Scientist: The target is a uracil-DNA glycosylase-like domain-containing protein from Bacillota.

Target sequence: MKLAVISPWPELTAPVEARECARCGLAGQRKRVIWGEGTPGAPVMIILDNPGAREDKEGRPFVCGTRLALREAMERGGLRPEDVFLTFLLKCRPIRSYDRESSRSACLPYLKEQIMDMRPRLLVCMGNVVTGTLFSGHEVKDLRGRRLAYENLPALATYHPLAARRRPNLLKLIASDLADAAEYLKRG

Starting minibinder: QRFDISDYDWEGLTPQDPYEAQRELMRYLRRNGLDSPEPTRQVREAARDAFLRARAAEAAASQQQQ

Here is the predicted structure of the unmutated complex.
């Protein structure tokens, strides 16, 4: 594994009213609520499915596989870190079985609130969990390359960064989709 | 009634303050029906620029401690 020097995104701490959230059963599994990380005023919001073990335990933005793959795809695609805010559909890490539909429905209002409060120019939905939740069950393979909309904002769908660990050619596709995001920012 | 981004003081903020300013101003725009693309863009860009300035100031201060 390559250990690169990566300037970390600062973590955005959950608002007080969300820190003790009990809207779903993941309240009993998480160590802490994770709100997101990145650049205030960022024109691009990247949405992943849920936090991993390192985010839940350590509270640091460094994640071995997901962050490295995402940053590599961003670099290849020309999407700069200062233009990105990263968040999650689920703000709590699942470690055991849980009611997926109930948790997604209960947590989704937080994502919508973040979208309204940050008002990015473009949403980037990574992976089938996020894509299916926001776009009526459709998959990345069917929606990538298309101009989508969510909450009255432009959106695109691409593969989850960890998918590239098992299928290295997906990294090129993710990078191509992020290049479309970077090009969108230039137009506007 | 018009929105004027210069009515908000963006100078001297810590890196966390631009998130709070952005949230406050975006909610103000929505409450008052002023959340069209241009004022929204101004809030995003002001918050981003303020954050980047704060981060640069932190980095310079850390280098001087060495």
């Amino acid at each position: 594994m390559k250990l690169a020097v990566i300037s970390p995104w600062p973590e955005l701490t959950a608002p007080v009213e969300a820190r003790e959230c009990a809207r779903c059963g993941l309240a009993g599994q998480r160590k802490r609520v994770i709100w997101g990380e990145g650049t205030p005023g960022a024109p691009v919001m990247i949405i992943l499915d849920n936090p991993g073990a390192r985010e839940d335990k350590e509270g640091r933005p460094f994640v071995c596989g997901t962050r490295l793959a995402l940053r590599e795809a961003m670099e290849r695609g020309g999407l700069r870190p200062e233009d990105v805010f990263l968040t999650f559909l689920l703000k709590c890490r699942p470690i055991r079985s849980y009611d997926r539909e109930s948790s997604r429905s209960a947590c989704l209002p937080y994502l919508k609130e973040q979208i309204m409060d940050m008002r990015p120019r473009l949403l980037v939905c990574m992976g089938n969990v996020v894509t299916g939740t926001l776009f009526s069950g459709h998959e990345v393979k069917d929606l990538r390359g298309r101009r989508l909309a969510y909450e009255n904002l432009p959106a695109l769908a691409t593969y989850h960064p960890l998918a590239a660990r098992r299928r290295p050619n997906l990294l090129k596709l993710i990078a191509s989709d992020l290049a479309d995001a970077a090009e969108y920012l230039k137009r506007g | 009634q018009r929105f004027d981004i210069s009515d908000y003081d963006w100078e001297g903020l810590t890196p966390q303050d631009p998130y709070e300013a952005q949230r406050e101003l975006m909610r103000y725009l929505r409450r008052n029906g002023l959340d069209s693309p241009e004022p929204t863009r101004q809030v995003r860009e002001a918050a981003r620029d303020a954050f980047l300035r704060a981060r640069a100031a932190e980095a310079a201060a850390s280098q001087q401690q060495q």

All structures and binding outcomes here are computed, and none has been checked by experiment.

What happens with the binder edits tyrosine 19 to valine, methionine 26 to serine, arginine 27 to aspartate and alanine 47 to isoleucine?

Colleague: Predicted binding is far weaker, with no reliable placement. In the starting binder's first helix, Tyr19 fits against target Leu12, Pro40 and Met118, Met26 touches target Asp117, and Arg27 forms salt bridges with target Glu113 and Asp117. Shrinking two side chains and facing acids with an acid plausibly undermines that surface.

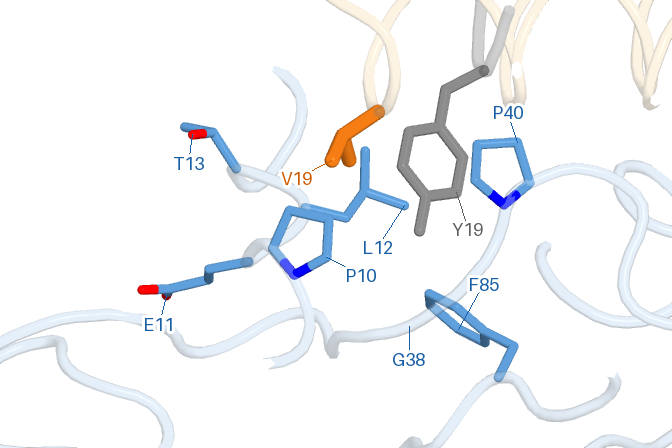
Tyrosine 19 to valine on the earlier pose, near target Leu12, Pro40 and Phe85, with the old side chain gray, the new orange and target residues blue. In every panel, a dashed line is a polar contact in that particular model; the text goes by what most predictions agree on, which may be fewer bonds.

Scientist: What about proline 15 to aspartate, threonine 40 to valine and arginine 48 to proline?

Colleague: That is expected to reduce affinity sharply, and no dependable pose emerges. Binder Arg48, in the second helix, pairs with target Asp83. Proline cannot make that salt bridge and may distort the helix.

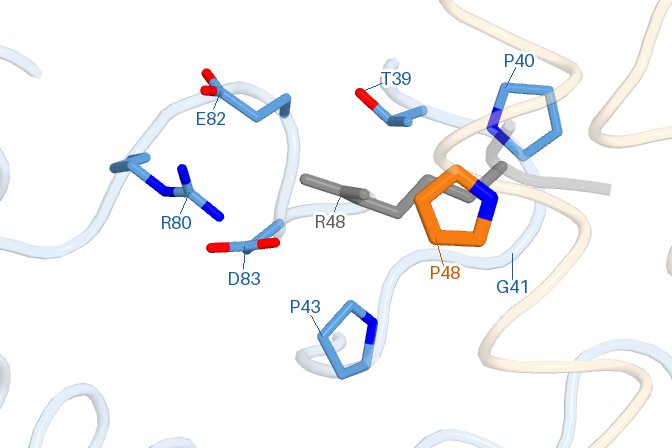
Arginine 48 to proline on the earlier pose, near target Arg80, Glu82 and Asp83.

Scientist: And threonine 40 to glutamine with arginine 55 to methionine?

Colleague: The predicted effect is neutral, so the start remains the incumbent. On the binder's second helix, Gln40 touches target Arg119 as threonine does, and Met55 finds no lasting contact.

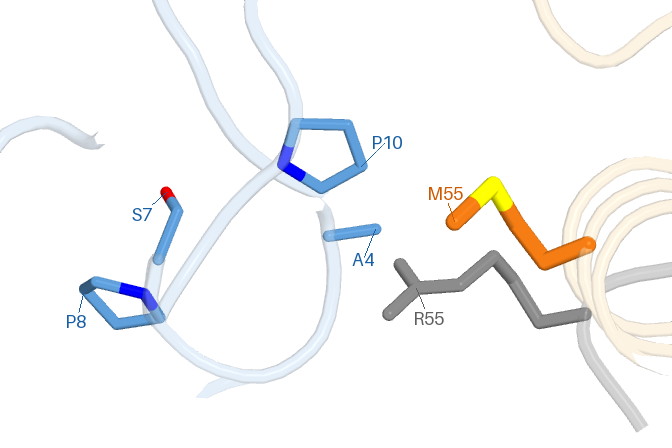
Arginine 55 to methionine, with target Ser7, Pro8 and Pro10.

Scientist: What follows from glutamine 16 to arginine, arginine 48 to valine and phenylalanine 51 to threonine?

Colleague: The modelled interface deteriorates badly, leaving the binder's position uncertain. In the incumbent, Phe51 covers target Pro10, Thr39 and Pro40, while Arg48 reaches target Glu82 and Asp83. Short, branched replacements probably cannot span this surface, and they suit helices less well.

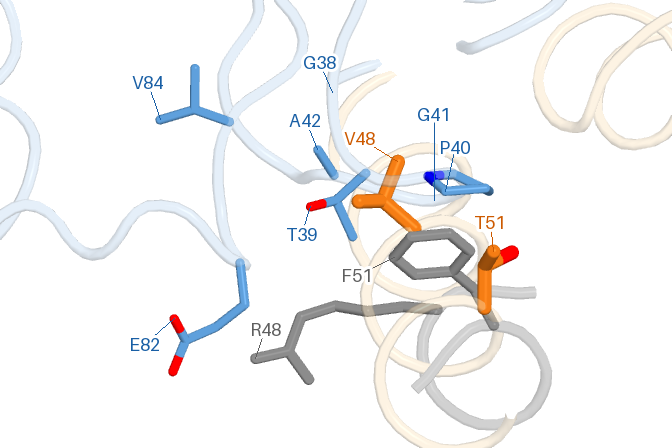
Arginine 48 to valine and phenylalanine 51 to threonine on the earlier pose, near target Thr39, Pro40 and Glu82.

Scientist: How about arginine 2 to lysine, proline 18 to valine, arginine 48 to phenylalanine and leucine 52 to arginine?

Colleague: The modelled interface improves, and this candidate becomes the incumbent. Binder Phe48 gives up the salt bridge but lies against target Thr39, Gly41, Pro43 and Glu82. A neutral ring may suit this spot because it avoids repelling target Arg80. Binder Val18 keeps the contact with target Pro40, while binder Lys2 and Arg52 make little or none. Elsewhere, binder Gln16 gains a hydrogen bond to target Thr13's backbone, and Tyr19 reaches target Trp35. No single edit can claim the gain.

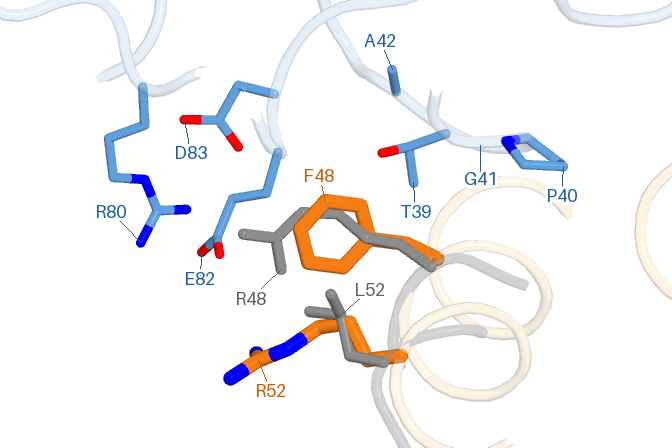
Arginine 48 to phenylalanine and leucine 52 to arginine, with target Thr39, Gly41, Arg80 and Glu82.

Scientist: Now take glutamine 22 to isoleucine, glutamate 45 to aspartate, phenylalanine 48 to lysine and phenylalanine 51 to histidine.

Colleague: The predicted effect is strongly negative. The binder sits differently, and none of the edited residues holds a contact. Isoleucine cannot reproduce the hydrogen bond from binder Gln22 to target Met118's backbone, and making both phenylalanine positions polar likely loosens the packing around target Thr39.

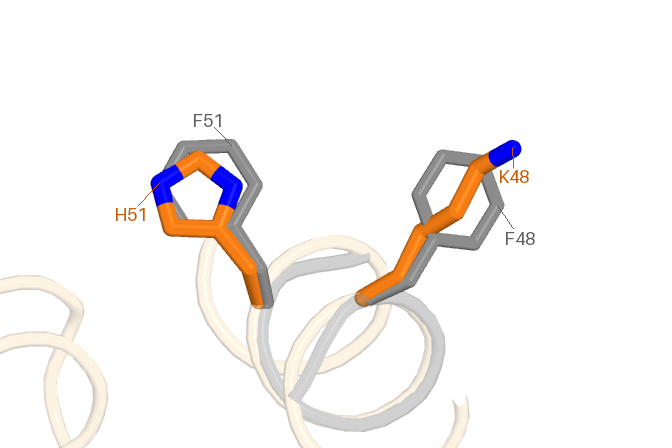
Phenylalanine 48 to lysine and phenylalanine 51 to histidine, with the old binder laid onto the new pose and no target residue near enough to draw.

Scientist: What do aspartate 7 to lysine, threonine 40 to glutamine and phenylalanine 51 to alanine do?

Colleague: Predicted binding is stronger, and all three carry forward. Binder Ala51 keeps only target Pro40 from the ring's broader footprint, so that ring appears dispensable with binder Phe48 present. Binder Gln40 reaches target Arg119, which threonine no longer holds in this background, and binder Lys7, in a loop, has no lasting partner. These contacts do not fully explain the gain.

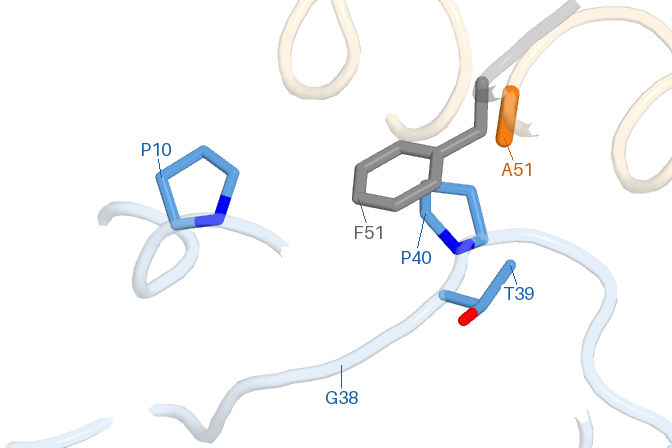
Phenylalanine 51 to alanine, with target Pro10, Gly38, Thr39 and Pro40.

Scientist: And arginine 23 to methionine, arginine 27 to proline, glutamine 40 to aspartate and arginine 44 to lysine?

Colleague: This candidate is expected to reduce affinity greatly, and it cannot be placed reliably. Binder Arg23 and Arg27 form salt bridges across the target's acidic patch of Glu17, Glu113 and Asp117. Both charges disappear, and proline may kink the first helix. Lysine may also fit less well where binder Arg44 rests on target Gly41 and Arg121.

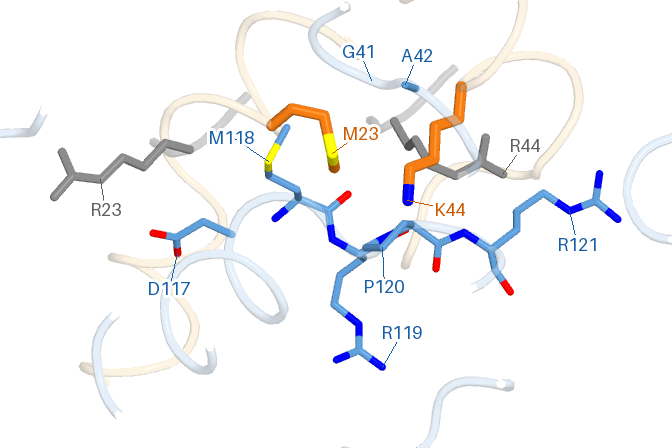
Arginine 44 to lysine and arginine 23 to methionine on the earlier pose, near target Gly41, Asp117 and Arg121.

Scientist: How does glutamine 22 to asparagine fare with arginine 55 to methionine?

Colleague: Predicted binding is about the same, so the incumbent stays. The shorter binder Asn22 loses the hydrogen bonds to the backbone of target Gly41 and Met118. Binder Met55 trades arginine's contact with target Trp9 for Pro10 and Thr39. A loss and a gain may be cancelling.

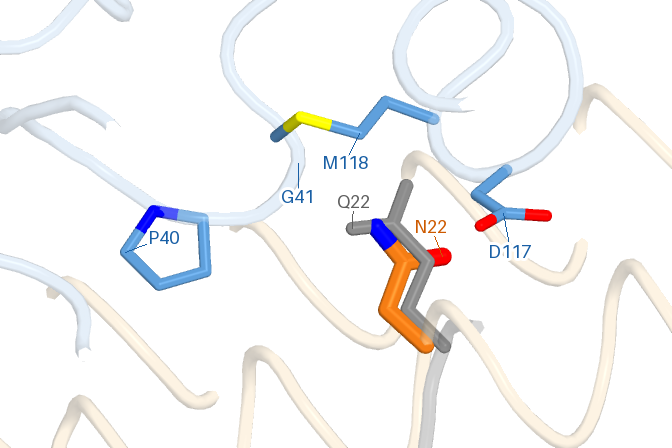
Glutamine 22 to asparagine, with target Gly41, Asp117 and Met118.

Scientist: What about tyrosine 19 to phenylalanine, methionine 26 to tryptophan, phenylalanine 48 to tryptophan and arginine 55 to isoleucine?

Colleague: The modelled interface deteriorates severely. All the new side chains touch the target, but binder Phe19 lacks the hydroxyl and loses the hydrogen bond to target Trp35. Binder Trp48 bonds to target Glu82's backbone yet leaves target Thr39, Ala42 and Pro43, and binder Gln22 loses its bond to target Met118. The bulky tryptophans may prevent close seating.

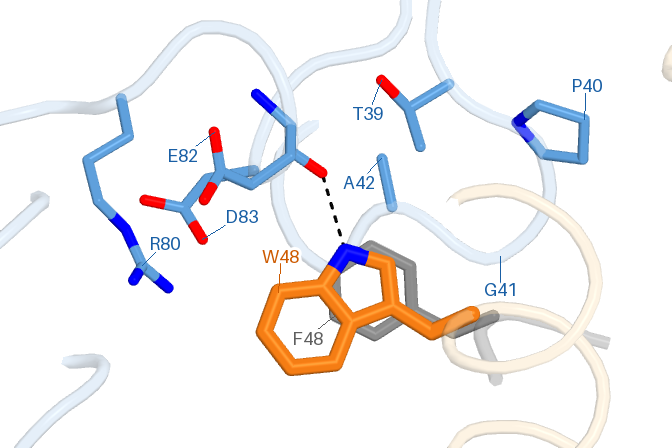
Phenylalanine 48 to tryptophan, with target Thr39, Gly41, Ala42 and Glu82.

Scientist: Consider arginine 23 to lysine, glutamine 40 to arginine and arginine 55 to proline.

Colleague: Here predicted binding is weaker. Binder Lys23 still touches target Asp117 but makes none of arginine's salt bridges, suggesting that reach and shape matter alongside charge. Binder Arg40 puts a positive charge beside target Arg119, and binder Pro55 loses the contact with target Trp9.

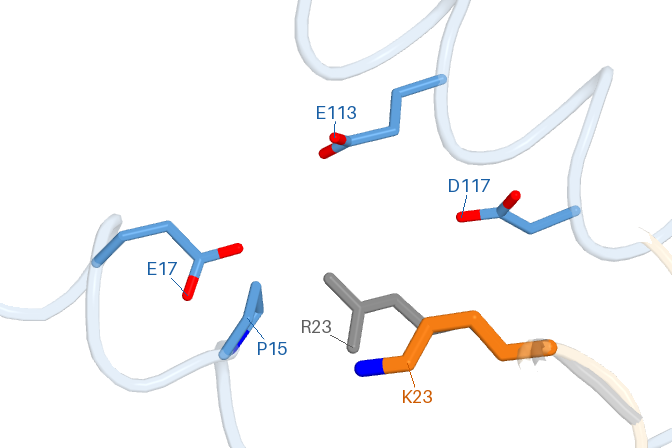
Arginine 23 to lysine, with target Glu17, Glu113 and Asp117.

Scientist: What comes of arginine 44 to leucine with alanine 51 to methionine?

Colleague: The pair has a large negative predicted effect. The binder shifts, and neither new residue keeps hold of the target. Binder Arg44's packing against target Gly41 and Arg121 may be worth more than the nearby like charge costs. Since binder position 51 accommodates phenylalanine in earlier designs, size there seems an insufficient explanation, though the edits cannot be separated.

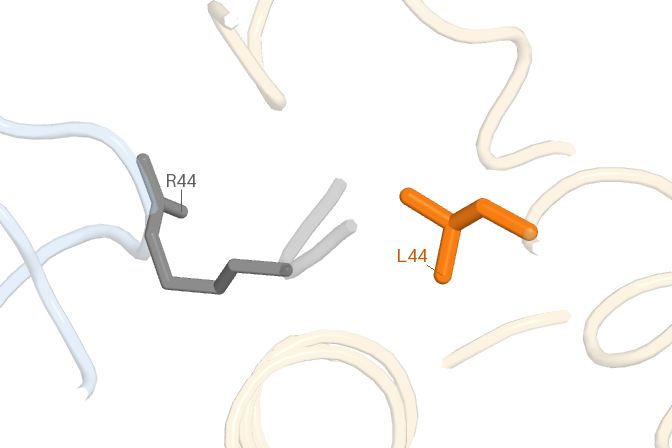
Arginine 44 to leucine, with the old binder laid onto the new pose and no target residue within drawing range.

Scientist: And arginine 23 to glutamate, arginine 27 to proline, arginine 30 to glycine and phenylalanine 48 to glutamine?

Colleague: Predicted binding is much weaker, with no trustworthy pose. All three binder arginines pair with target Asp117, and Arg30 also bonds to target Met116's backbone. Glutamate probably repels that patch, proline and glycine tend to destabilize helices, and binder Gln48 lacks the ring that covers the target loop.

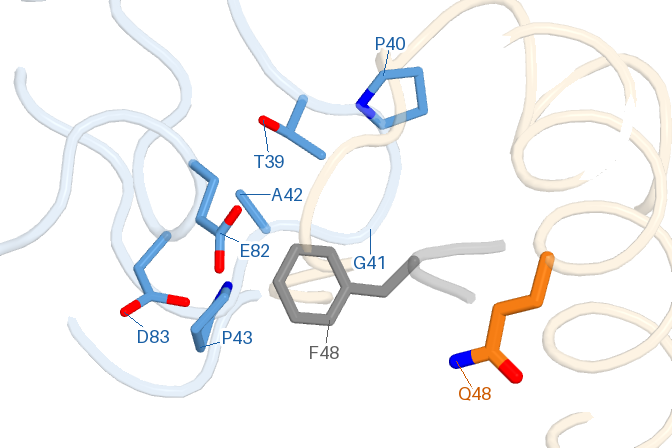
Phenylalanine 48 to glutamine on the earlier pose, near target Thr39, Gly41, Pro43 and Glu82.

Scientist: How about alanine 21 to lysine with arginine 55 to methionine?

Colleague: These edits are expected to enhance affinity, making this the incumbent. Binder Met55 moves from target Trp9 to Pro10 and Thr39, a plausible home for a flexible nonpolar chain, while binder Lys21 has no persistent contact. Unlike the Asn22 candidate, this one keeps Gln22's hydrogen bonds. Still, Met55 also appears in two neutral candidates, so its value may depend on context, and Lys21 may contribute indirectly.

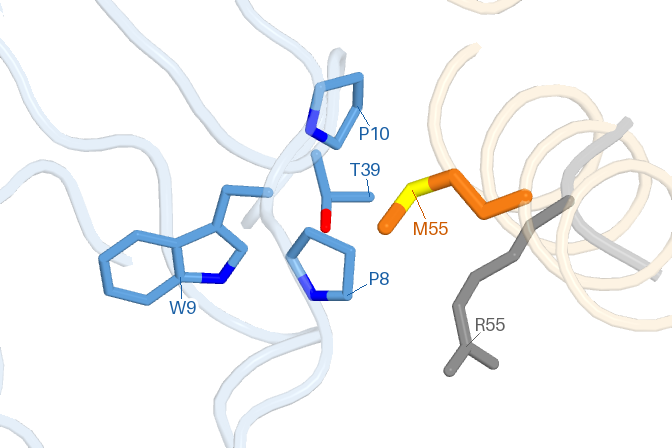
Arginine 55 to methionine, with target Trp9, Pro10 and Thr39.

Scientist: What happens with tyrosine 28 to glutamate, phenylalanine 48 to arginine and alanine 51 to phenylalanine?

Colleague: The predicted effect is negative. Binder Arg48 regains its salt bridge with target Asp83, but sits near target Arg80 again and covers less of the loop. Binder Phe51's restored packing on target Pro10 and Thr39 apparently does not compensate. Binder position 28 stays clear of the target, though an indirect effect is possible.

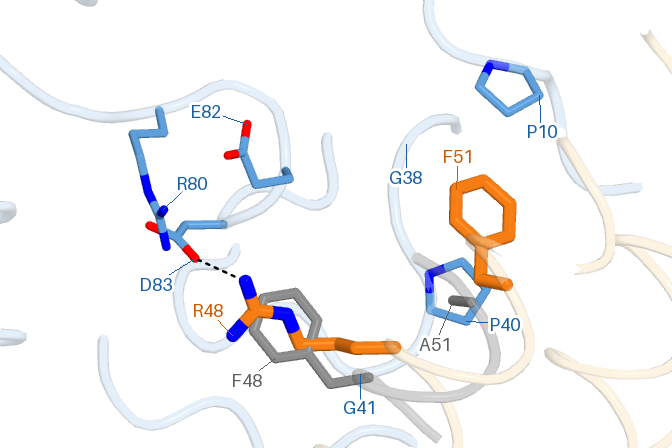
Phenylalanine 48 to arginine and alanine 51 to phenylalanine, with target Pro10, Pro40, Arg80 and Asp83.

Scientist: Which design comes out best overall?

Colleague: The incumbent carrying Lys2, Lys7, Val18, Lys21, Gln40, Phe48, Ala51, Arg52 and Met55. Its predicted binding is far stronger than the start's, and its interface is modelled with confidence.

Final sequence: QKFDISKYDWEGLTPQDVYEKQRELMRYLRRNGLDSPEPQRQVREAAFDAARRAMAAEAAASQQQQ

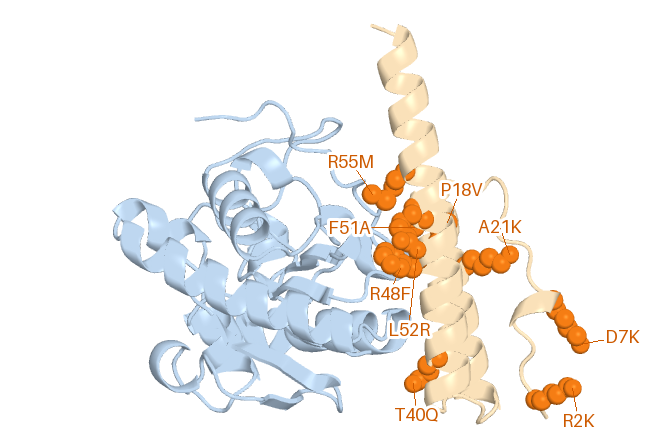
The final complex, with the target pale blue, the binder pale orange and side chains that differ from the start as orange spheres.

Scientist: So what does this target want from a binder?

Colleague: On the binder's first helix, the predictions favor arginines at 23, 27 and 30 facing the acidic patch around target Asp117, with Met26 packing alongside. They also favor tyrosine at 19 for packing and a hydrogen bond to target Trp35, and glutamine at 22 to reach the target backbone.

On the second helix, they favor Arg44 and Phe48 against the target loop around Gly41, with alanine sufficient at 51 and methionine at 55 beside target Pro10. They disfavor acids facing the acidic patch, prolines within the helices, and tryptophans or the tested polar alternatives at 26 and 48. Because the edits come in groups, each preference remains an inference.